Mutating a minibinder against a Ylxp-like protein

The target was a Ylxp-like protein from Eubacteriales.

Target sequence: MIIGSCKVYMNAPFSHSLKEKRMVVKSLIQKVRNKYNVSIAEVEDQDLHQSIVIGIVAVSTTTSHANSIVQNVVNYIEEISEADVIDSYIEII

Starting binder: HHNPALKAILEARIAELEAEILKLMSMIEKNKYDEDGDEEETSRNDERIFELLAELKKVKKEAAAQ

The two are predicted to dock like this:
């Protein structure tokens, strides 16, 4: 089993409260779950109203496919998210 | 650093962690298509997967050292 994981660092400068940030995060997570068979959660900065760290997990039989799934999810996040993507880091486990 | 008995225990733990991650991911996928699916359970299962990943990385590192 090959596990592809990724952290996606994001910023929501328009957000003025934890409630606003959590609505953005919830919407993003739901959209990704609807399109991809991946595990996704906010993994850091849960108490910060403008900082978002998303974790993504995909499983596959090959490194190439696991990496491709994670890359496609990151690209989708960049396309649809109200928050700005700062950086992302992919790890194969 | 060659301990075959310890390596076998660590490999069994790796298989256990991987099976649990797959089980949780399967549950998340099933809930996606269930109208009565519990979104809070899905969120808890996602958080559990990230905890299991942290443990899996530690065990794989230790097994490789044997």
């Amino acid at each position: 089993m090959i596990i592809g994981s990724c952290k996606v660092y994001m910023n929501a400068p328009f957000s003025h409260s934890l409630k606003e940030k959590r609505m953005v995060v919830k919407s993003l997570i739901q959209k990704v779950r609807n399109k991809y068979n991946v595990s996704i959660a906010e993994v850091e900065d849960q108490d910060l109203h403008q900082s978002i760290v998303i974790g993504i997990v995909a499983v596959s039989t090959t490194t190439s496919h696991a990496n491709s799934i994670v890359q496609n999810v990151v690209n989708y996040i960049e396309e649809i998210s109200e928050a700005d993507v700062i950086d992302s880091y992919i790890e194969i486990i | 650093h060659h301990n075959p008995a310890l390596k076998a225990i660590l490999e069994a733990r790796i298989a256990e962690l991987e099976a649990e991650i797959l089980k949780l991911m399967s549950m998340i996928e099933k809930n996606k298509y269930d109208e009565d699916g519990d979104e809070e359970e899905t969120s808890r299962n996602d958080e559990r997967i990230f905890e299991l990943l942290a443990e899996l990385k530690k065990v794989k590192k230790e097994a490789a050292a044997q």

Every structure and every effect on binding here was computed from a prediction of the interface, and none was measured.

The starting binder served as the reference for the first mutant, Lys32His+Glu39Asp. Lys32, on binder helix 1, hydrogen-bonded to the target's Arg33 backbone and Asn37, while Glu39, on helix 2, grazed target Lys26 and Gln30. The pair was predicted to make the binder less sticky. His32 only brushed the target and Asp39 made no steady contact, so the lost hydrogen bonds were a plausible cause.

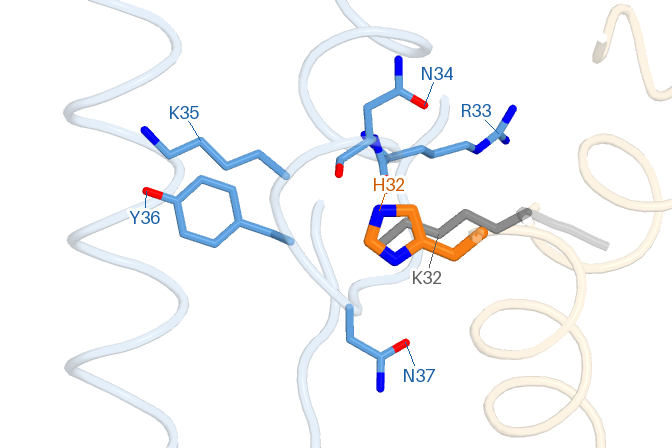
Lys32His near target residues Arg33 to Asn37, with the old side chain gray, the new one orange and the target's residues blue. The close-ups each come from a single predicted structure, whose polar contacts are dashed; a bond that most other predictions lack is treated as absent in the text.

Met25Val+Phe50Asp changed both helices. Binder Met25 lay against target Val38, Val57 and Val59, and Phe50 covered a target strand surface made of Ile40, Ala41, Val43 and Gly55 to Val57. The modelled complex seemed far more loosely bound. No reliable pose emerged, but shrinking one nonpolar side chain and making the other charged probably suited this greasy surface poorly.

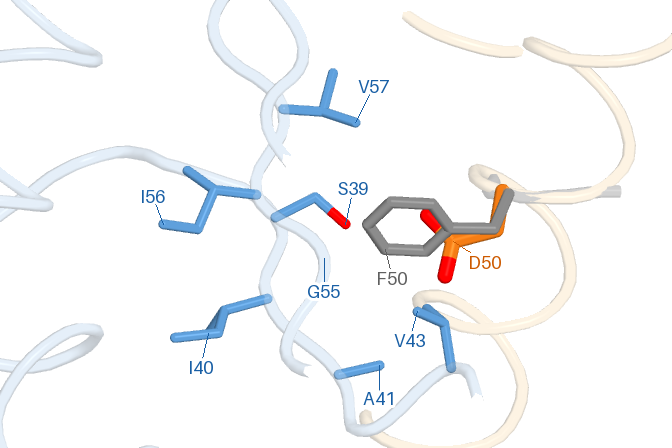
Phe50Asp laid onto the earlier pose, near target Ile40, Val43 and Val57.

Phe50Met alone replaced the ring covering that same strand surface. It was computed to be favorable for binding and became the reference. Met50 kept the ring's partners and also reached target Ser39. A flexible nonpolar chain may have fitted the sheet more easily than a rigid ring.

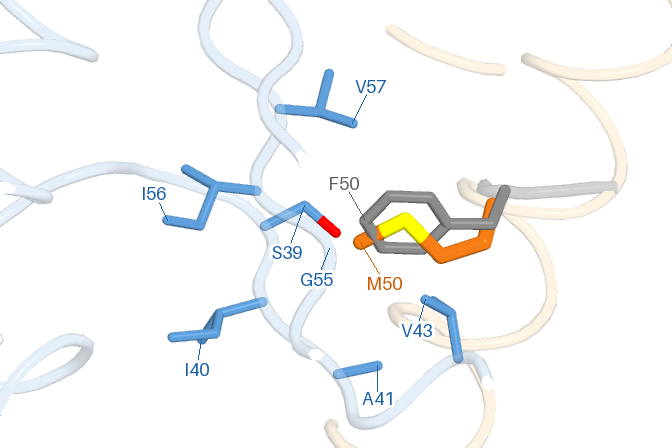
Phe50Met with target Ser39, Ile40, Val43 and Val57.

Met25Val+Lys32Ile altered the methionine on the target's valines and the lysine hydrogen-bonded to target Arg33, Asn34 and Asn37. This binder was predicted to grip far worse. Val25 held only Val59, and Ile32 had no lasting partner. Lost nonpolar reach and lost hydrogen bonds could both have contributed.

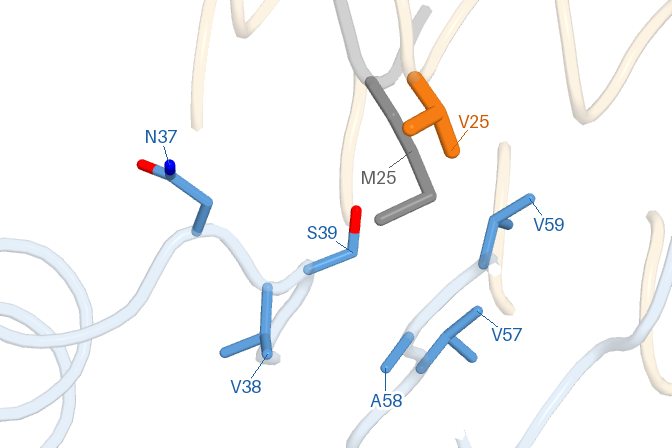
Met25Val with target Val38, Val57 and Val59.

Glu39Trp+Ser43Glu changed helix 2 where Glu39 skimmed target Lys26 and Gln30, and Ser43 skimmed Arg33. The predicted hold stayed about as it was, and the reference was kept. Trp39 leaned on Lys26, while Glu43 found no steady partner, suggesting that this rim contributed little.

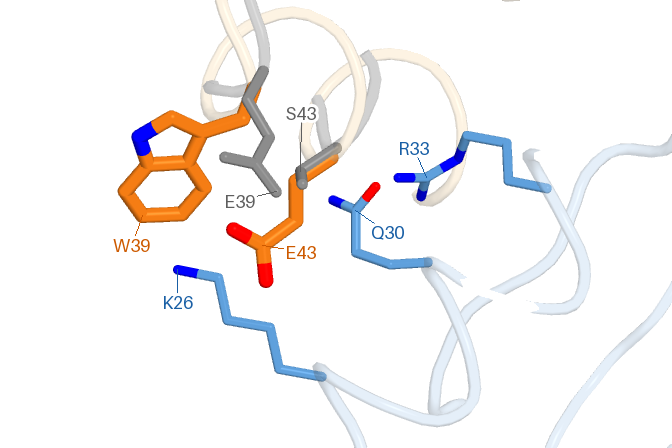
Glu39Trp+Ser43Glu with target Lys26, Gln30 and Arg33.

Met25Glu+Lys60Tyr replaced the methionine over target Val38, Val57 and Val59 and a helix 2 lysine resting on target Ile93. In the prediction, it rendered the binder far less sticky. Tyr60 still met Ile93, but Glu25 kept only Val59, and binder Glu29 let go of target Asn37. A carboxylate facing valines was the likelier culprit, since they cannot replace the water it sheds.

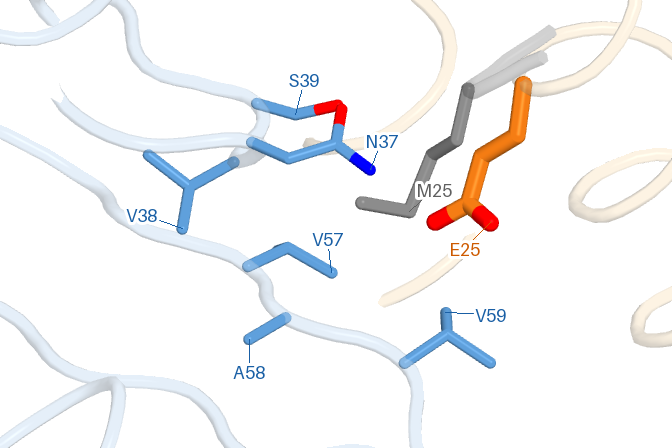
Met25Glu with target Val38, Val57 and Val59.

In Leu22Ile+Leu53Lys, the helix 1 leucine had touched target Met1 and Val59, and the helix 2 leucine target Ile93. The computed complex seemed much more loosely bound. There was no dependable pose to inspect. A charge among nonpolar neighbors, or a beta-branched residue within a helix, might have unsettled the binder.

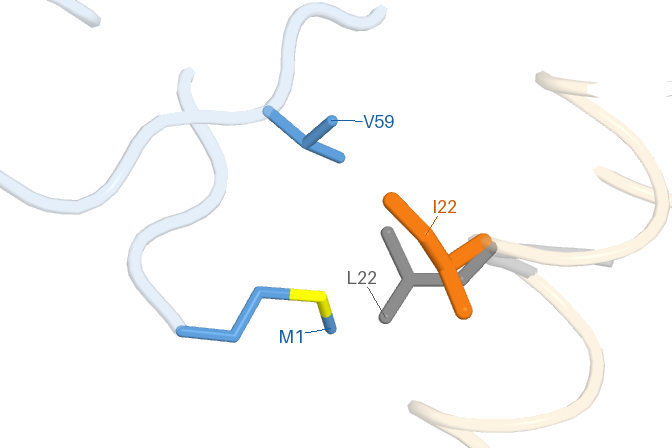
Leu22Ile laid onto the earlier pose, near target Met1 and Val59.

Ile21Tyr enlarged a helix 1 residue that only grazed target Ile3. It was predicted to be strongly unfavorable for binding. The binder could not be placed with confidence, so contacts offered no explanation; perhaps there was no room for the ring.

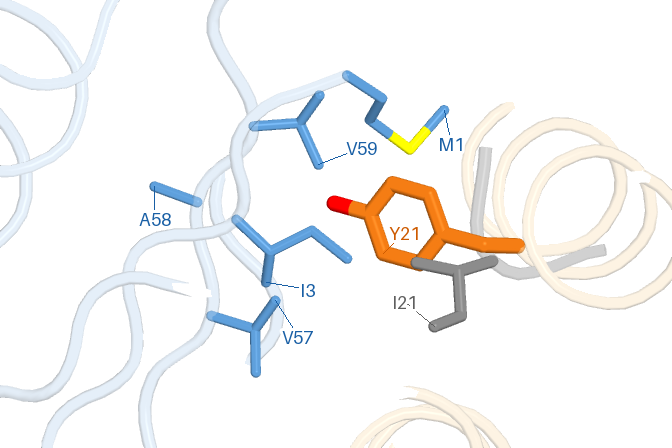
Ile21Tyr with target Met1, Ile3, Val57 and Val59.

Asp46Asn+Met50Leu changed neighboring turns of helix 2. Asp46 formed a salt bridge with target Arg33 and hydrogen bonds to Ser39 and the Ile40 backbone, while Met50 covered the strand surface. The binder was expected to grip far worse. Its pose was uncertain, and the lost charge and the branched shape of leucine could each have mattered.

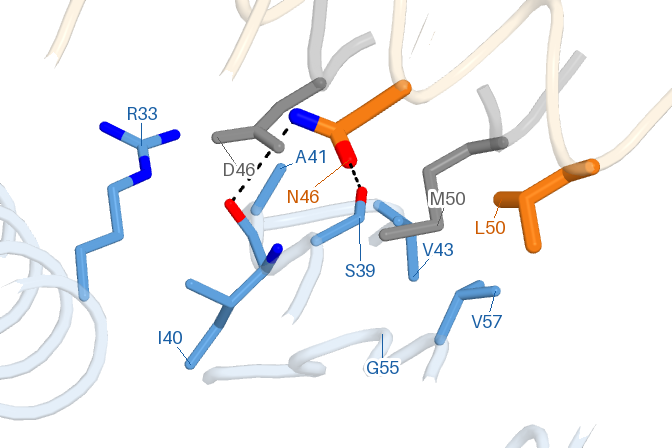
Asp46Asn+Met50Leu with target Arg33, Ser39, Ile40 and Val57.

Glu39Leu+Asp46Phe replaced the glutamate near target Lys26 and Gln30, along with the aspartate bonded to Arg33, Ser39 and Ile40. The modelled hold was about unchanged, and neither mutation was kept. Leu39 had no steady contact, but the pose shifted and Phe46 settled on the strand surface that Met50 covered in the reference. New nonpolar packing may have offset the lost polar bonds.

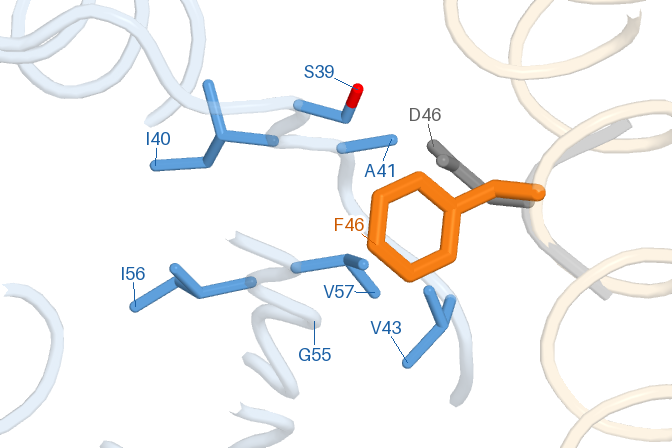
Asp46Phe with target Ser39, Ile40, Val43 and Val57, the old binder laid onto the new pose.

Leu22Ala trimmed the side chain lying on target Met1 and Val59. It left the binder no more or less sticky in the prediction, and the reference stood. Ala22 barely reached Met1, which suggested that the leucine's contacts were dispensable.

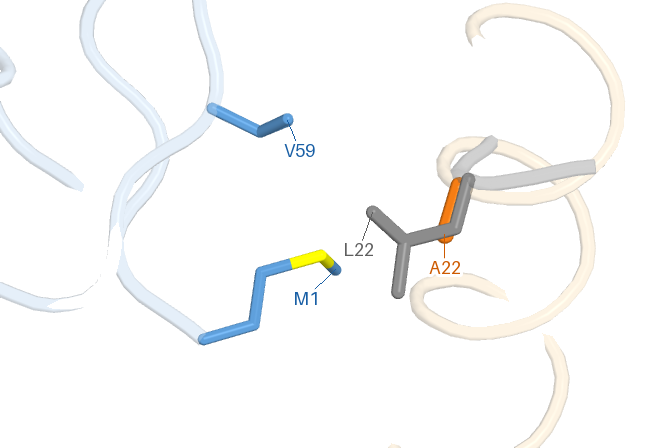
Leu22Ala with target Met1 and Val59.

In Ile28Gln+Lys57Glu, the helix 1 isoleucine had brushed target Ser39, and the helix 2 lysine had paired with target Glu91 and rested on Ile93. The predicted complex seemed more loosely bound. Gln28 made no lasting contact, and Glu57 put a negative charge beside Glu91, making repulsion a likely contributor.

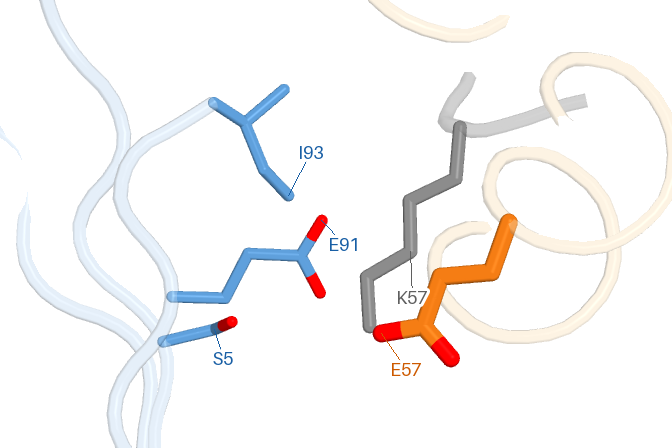
Lys57Glu with target Ser5, Glu91 and Ile93.

Glu47Ala+Ile49Val fell on helix 2, where Glu47 had no steady target partner and Ile49 sat against target Ser39 and Val57. The pair was computed to favor binding, and both mutations joined Met50 in the reference. Val49 kept the same partners and Ala47 stayed clear, while binder Ile28 and Lys32 gained packing against target Arg33. The helices may have seated a little differently, though neither mutation could be credited alone.

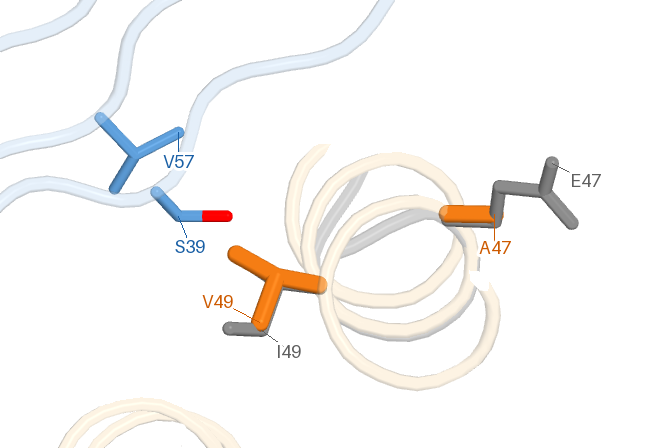
Glu47Ala+Ile49Val with target Ser39 and Val57.

Glu18Asp+Met50Phe shortened a helix 1 residue touching target Met1 and returned the ring to the strand surface. The predicted grip was worse. Asp18 still met Met1, and Phe50 reached all of methionine's partners, including Ser39, so these contacts did not explain the drop. It did agree with the earlier preference for methionine, and binder Ile28 and Lys32 lost their packing against target Arg33.

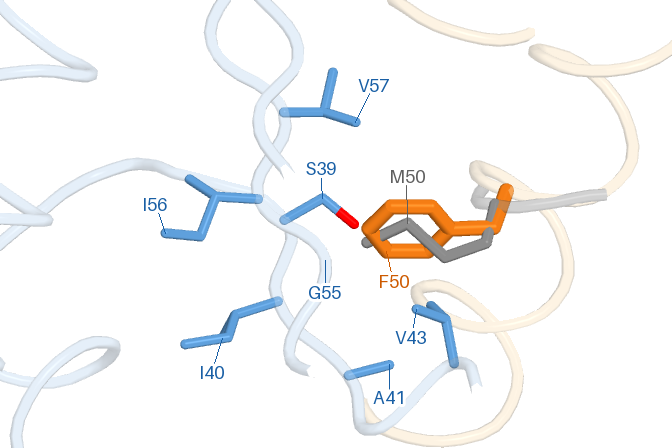
Met50Phe with target Ser39, Ile40, Val43 and Val57.

Glu29Asn+Thr42Asp changed residues lying against target Asn37 and Arg33, respectively. It left the computed hold looser than that of the reference. Both contacts survived, but Asp42 formed no salt bridge with Arg33. Binder Lys32 traded its packing on target Arg33 and Asn34 for a hydrogen bond to Asn37, at best a partial explanation.

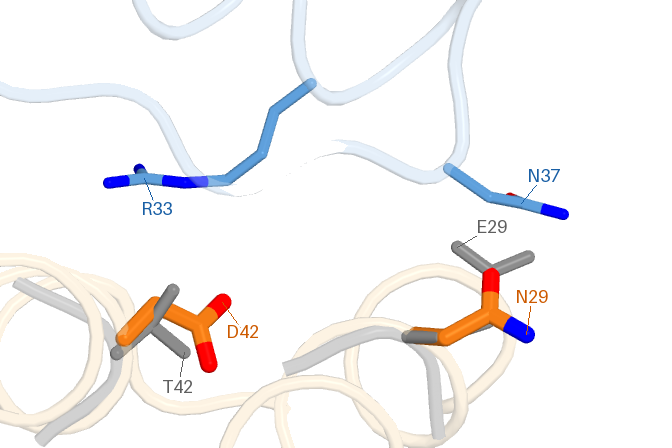
Glu29Asn+Thr42Asp with target Arg33 and Asn37.

Lys32Arg+Lys57Arg swapped the lysine lying on target Arg33 and Asn34 and the one paired with target Glu91. The binder was predicted to become less sticky. Arg57 kept the salt bridge and added a hydrogen bond to target Ser5. Arg32 bonded to the backbone of Arg33 and Asn34 but no longer packed against them, hinting that shape mattered there as well as charge.

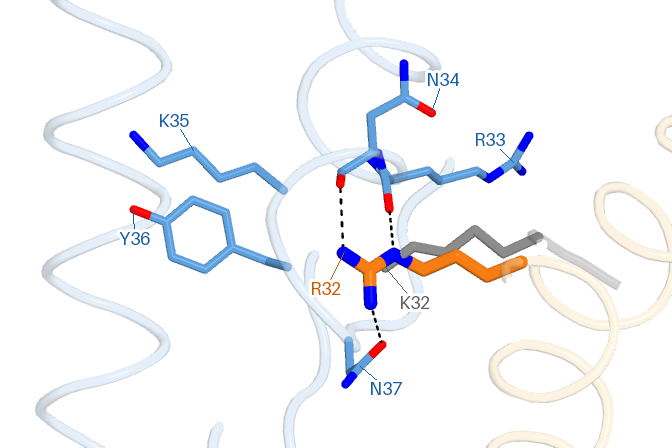
Lys32Arg with target Arg33, Asn34 and Asn37.

Asp38Ser+Lys57Ile changed a binder loop residue with no steady target contact and the lysine touching target Glu91 and Ile93. The modelled complex seemed about as tightly bound, and the reference was retained. Ser38 stayed clear, and Ile57 kept Ile93 without the salt bridge. Nonpolar packing could apparently stand in for that ion pair.

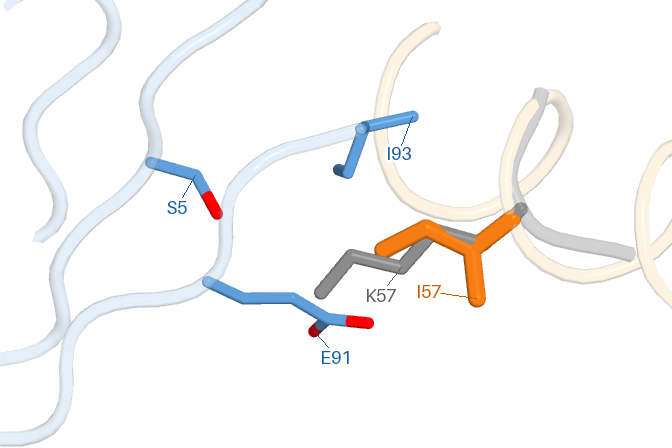
Lys57Ile with target Ser5, Glu91 and Ile93.

Asp46Asn, now alone, removed the charge from the residue bonded to target Arg33, Ser39 and Ile40. It was predicted to be unfavorable for binding. Asn46 kept the hydrogen bonds but lost the salt bridge, and binder Ile28, Lys32 and Thr42 all stopped packing against Arg33. The carboxylate probably held that arginine in place in this pose.

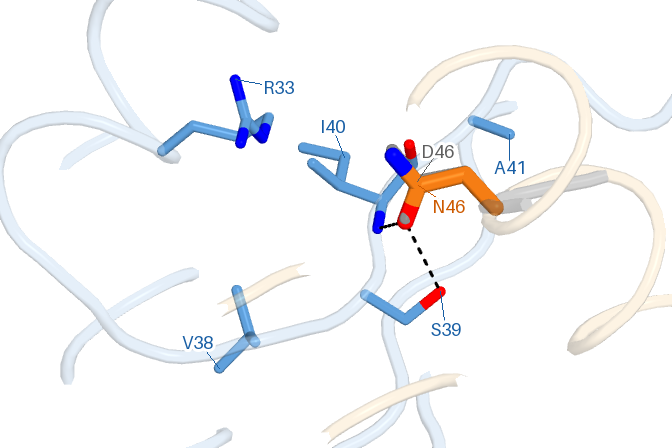
Asp46Asn with target Arg33, Ser39 and Ile40.

Glu18Lys+Glu35Pro reversed the charge of the residue on target Met1 and put proline at a binder loop position with no steady target contact. This binder was predicted to grip better and became the reference. Lys18 hydrogen-bonded to the Met1 backbone and lay against target Met1, Ile3 and Ile93, while binder Ile21, Met25 and Leu53 gained packing on target Ile3, Ala58 and Ser5, respectively. Lysine's reach may have helped, but Pro35, though clear of the target, could also have stiffened the loop.

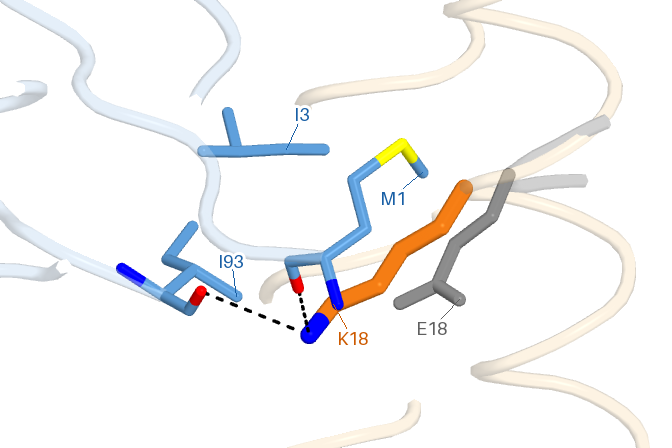
Glu18Lys with target Met1, Ile3 and Ile93.

That mutant was the best overall. It carried Glu18Lys+Glu35Pro+Glu47Ala+Ile49Val+Phe50Met, had a confidently modelled interface, and was predicted to bind far better than the starting design.

Final binder: HHNPALKAILEARIAELKAEILKLMSMIEKNKYDPDGDEEETSRNDARVMELLAELKKVKKEAAAQ

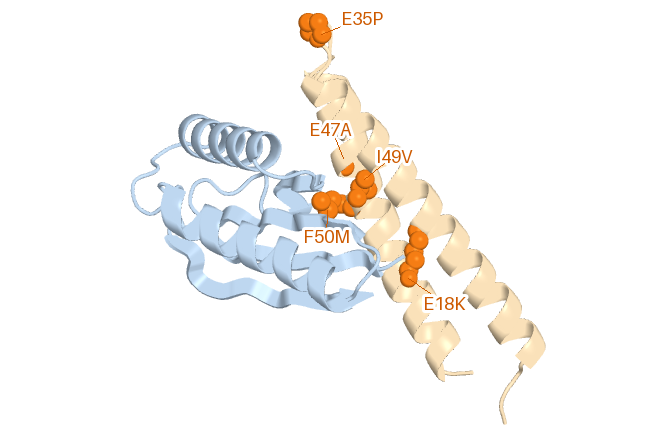
The final complex, with the target pale blue, the binder pale orange and side chains that differ from the start as orange spheres.

The predictions favored a binder that covered the target's nonpolar strands with long, flexible side chains, namely Met25 over target Val38, Val57 and Val59, and Met50 over the surface around Ile40, Val43 and Val57. Beside these, they favored an aspartate at binder position 46 to engage target Arg33, Ser39 and Ile40, although phenylalanine was tolerated in a shifted pose, and a lysine at 32 to reach the backbone of the target's helix. Binder Lys18 with Pro35, and Val49 with Ala47, were favored as pairs. Binder position 22 tolerated alanine, 39 accepted large nonpolar residues, and 57 could be lysine or isoleucine.

The predictions disfavored tyrosine at binder position 21 and asparagine at 46. On the less direct evidence of double mutants, they also argued against short or acidic side chains at 25 and 50, replacing Lys32, and placing a negative charge at 57 opposite the target's Glu91.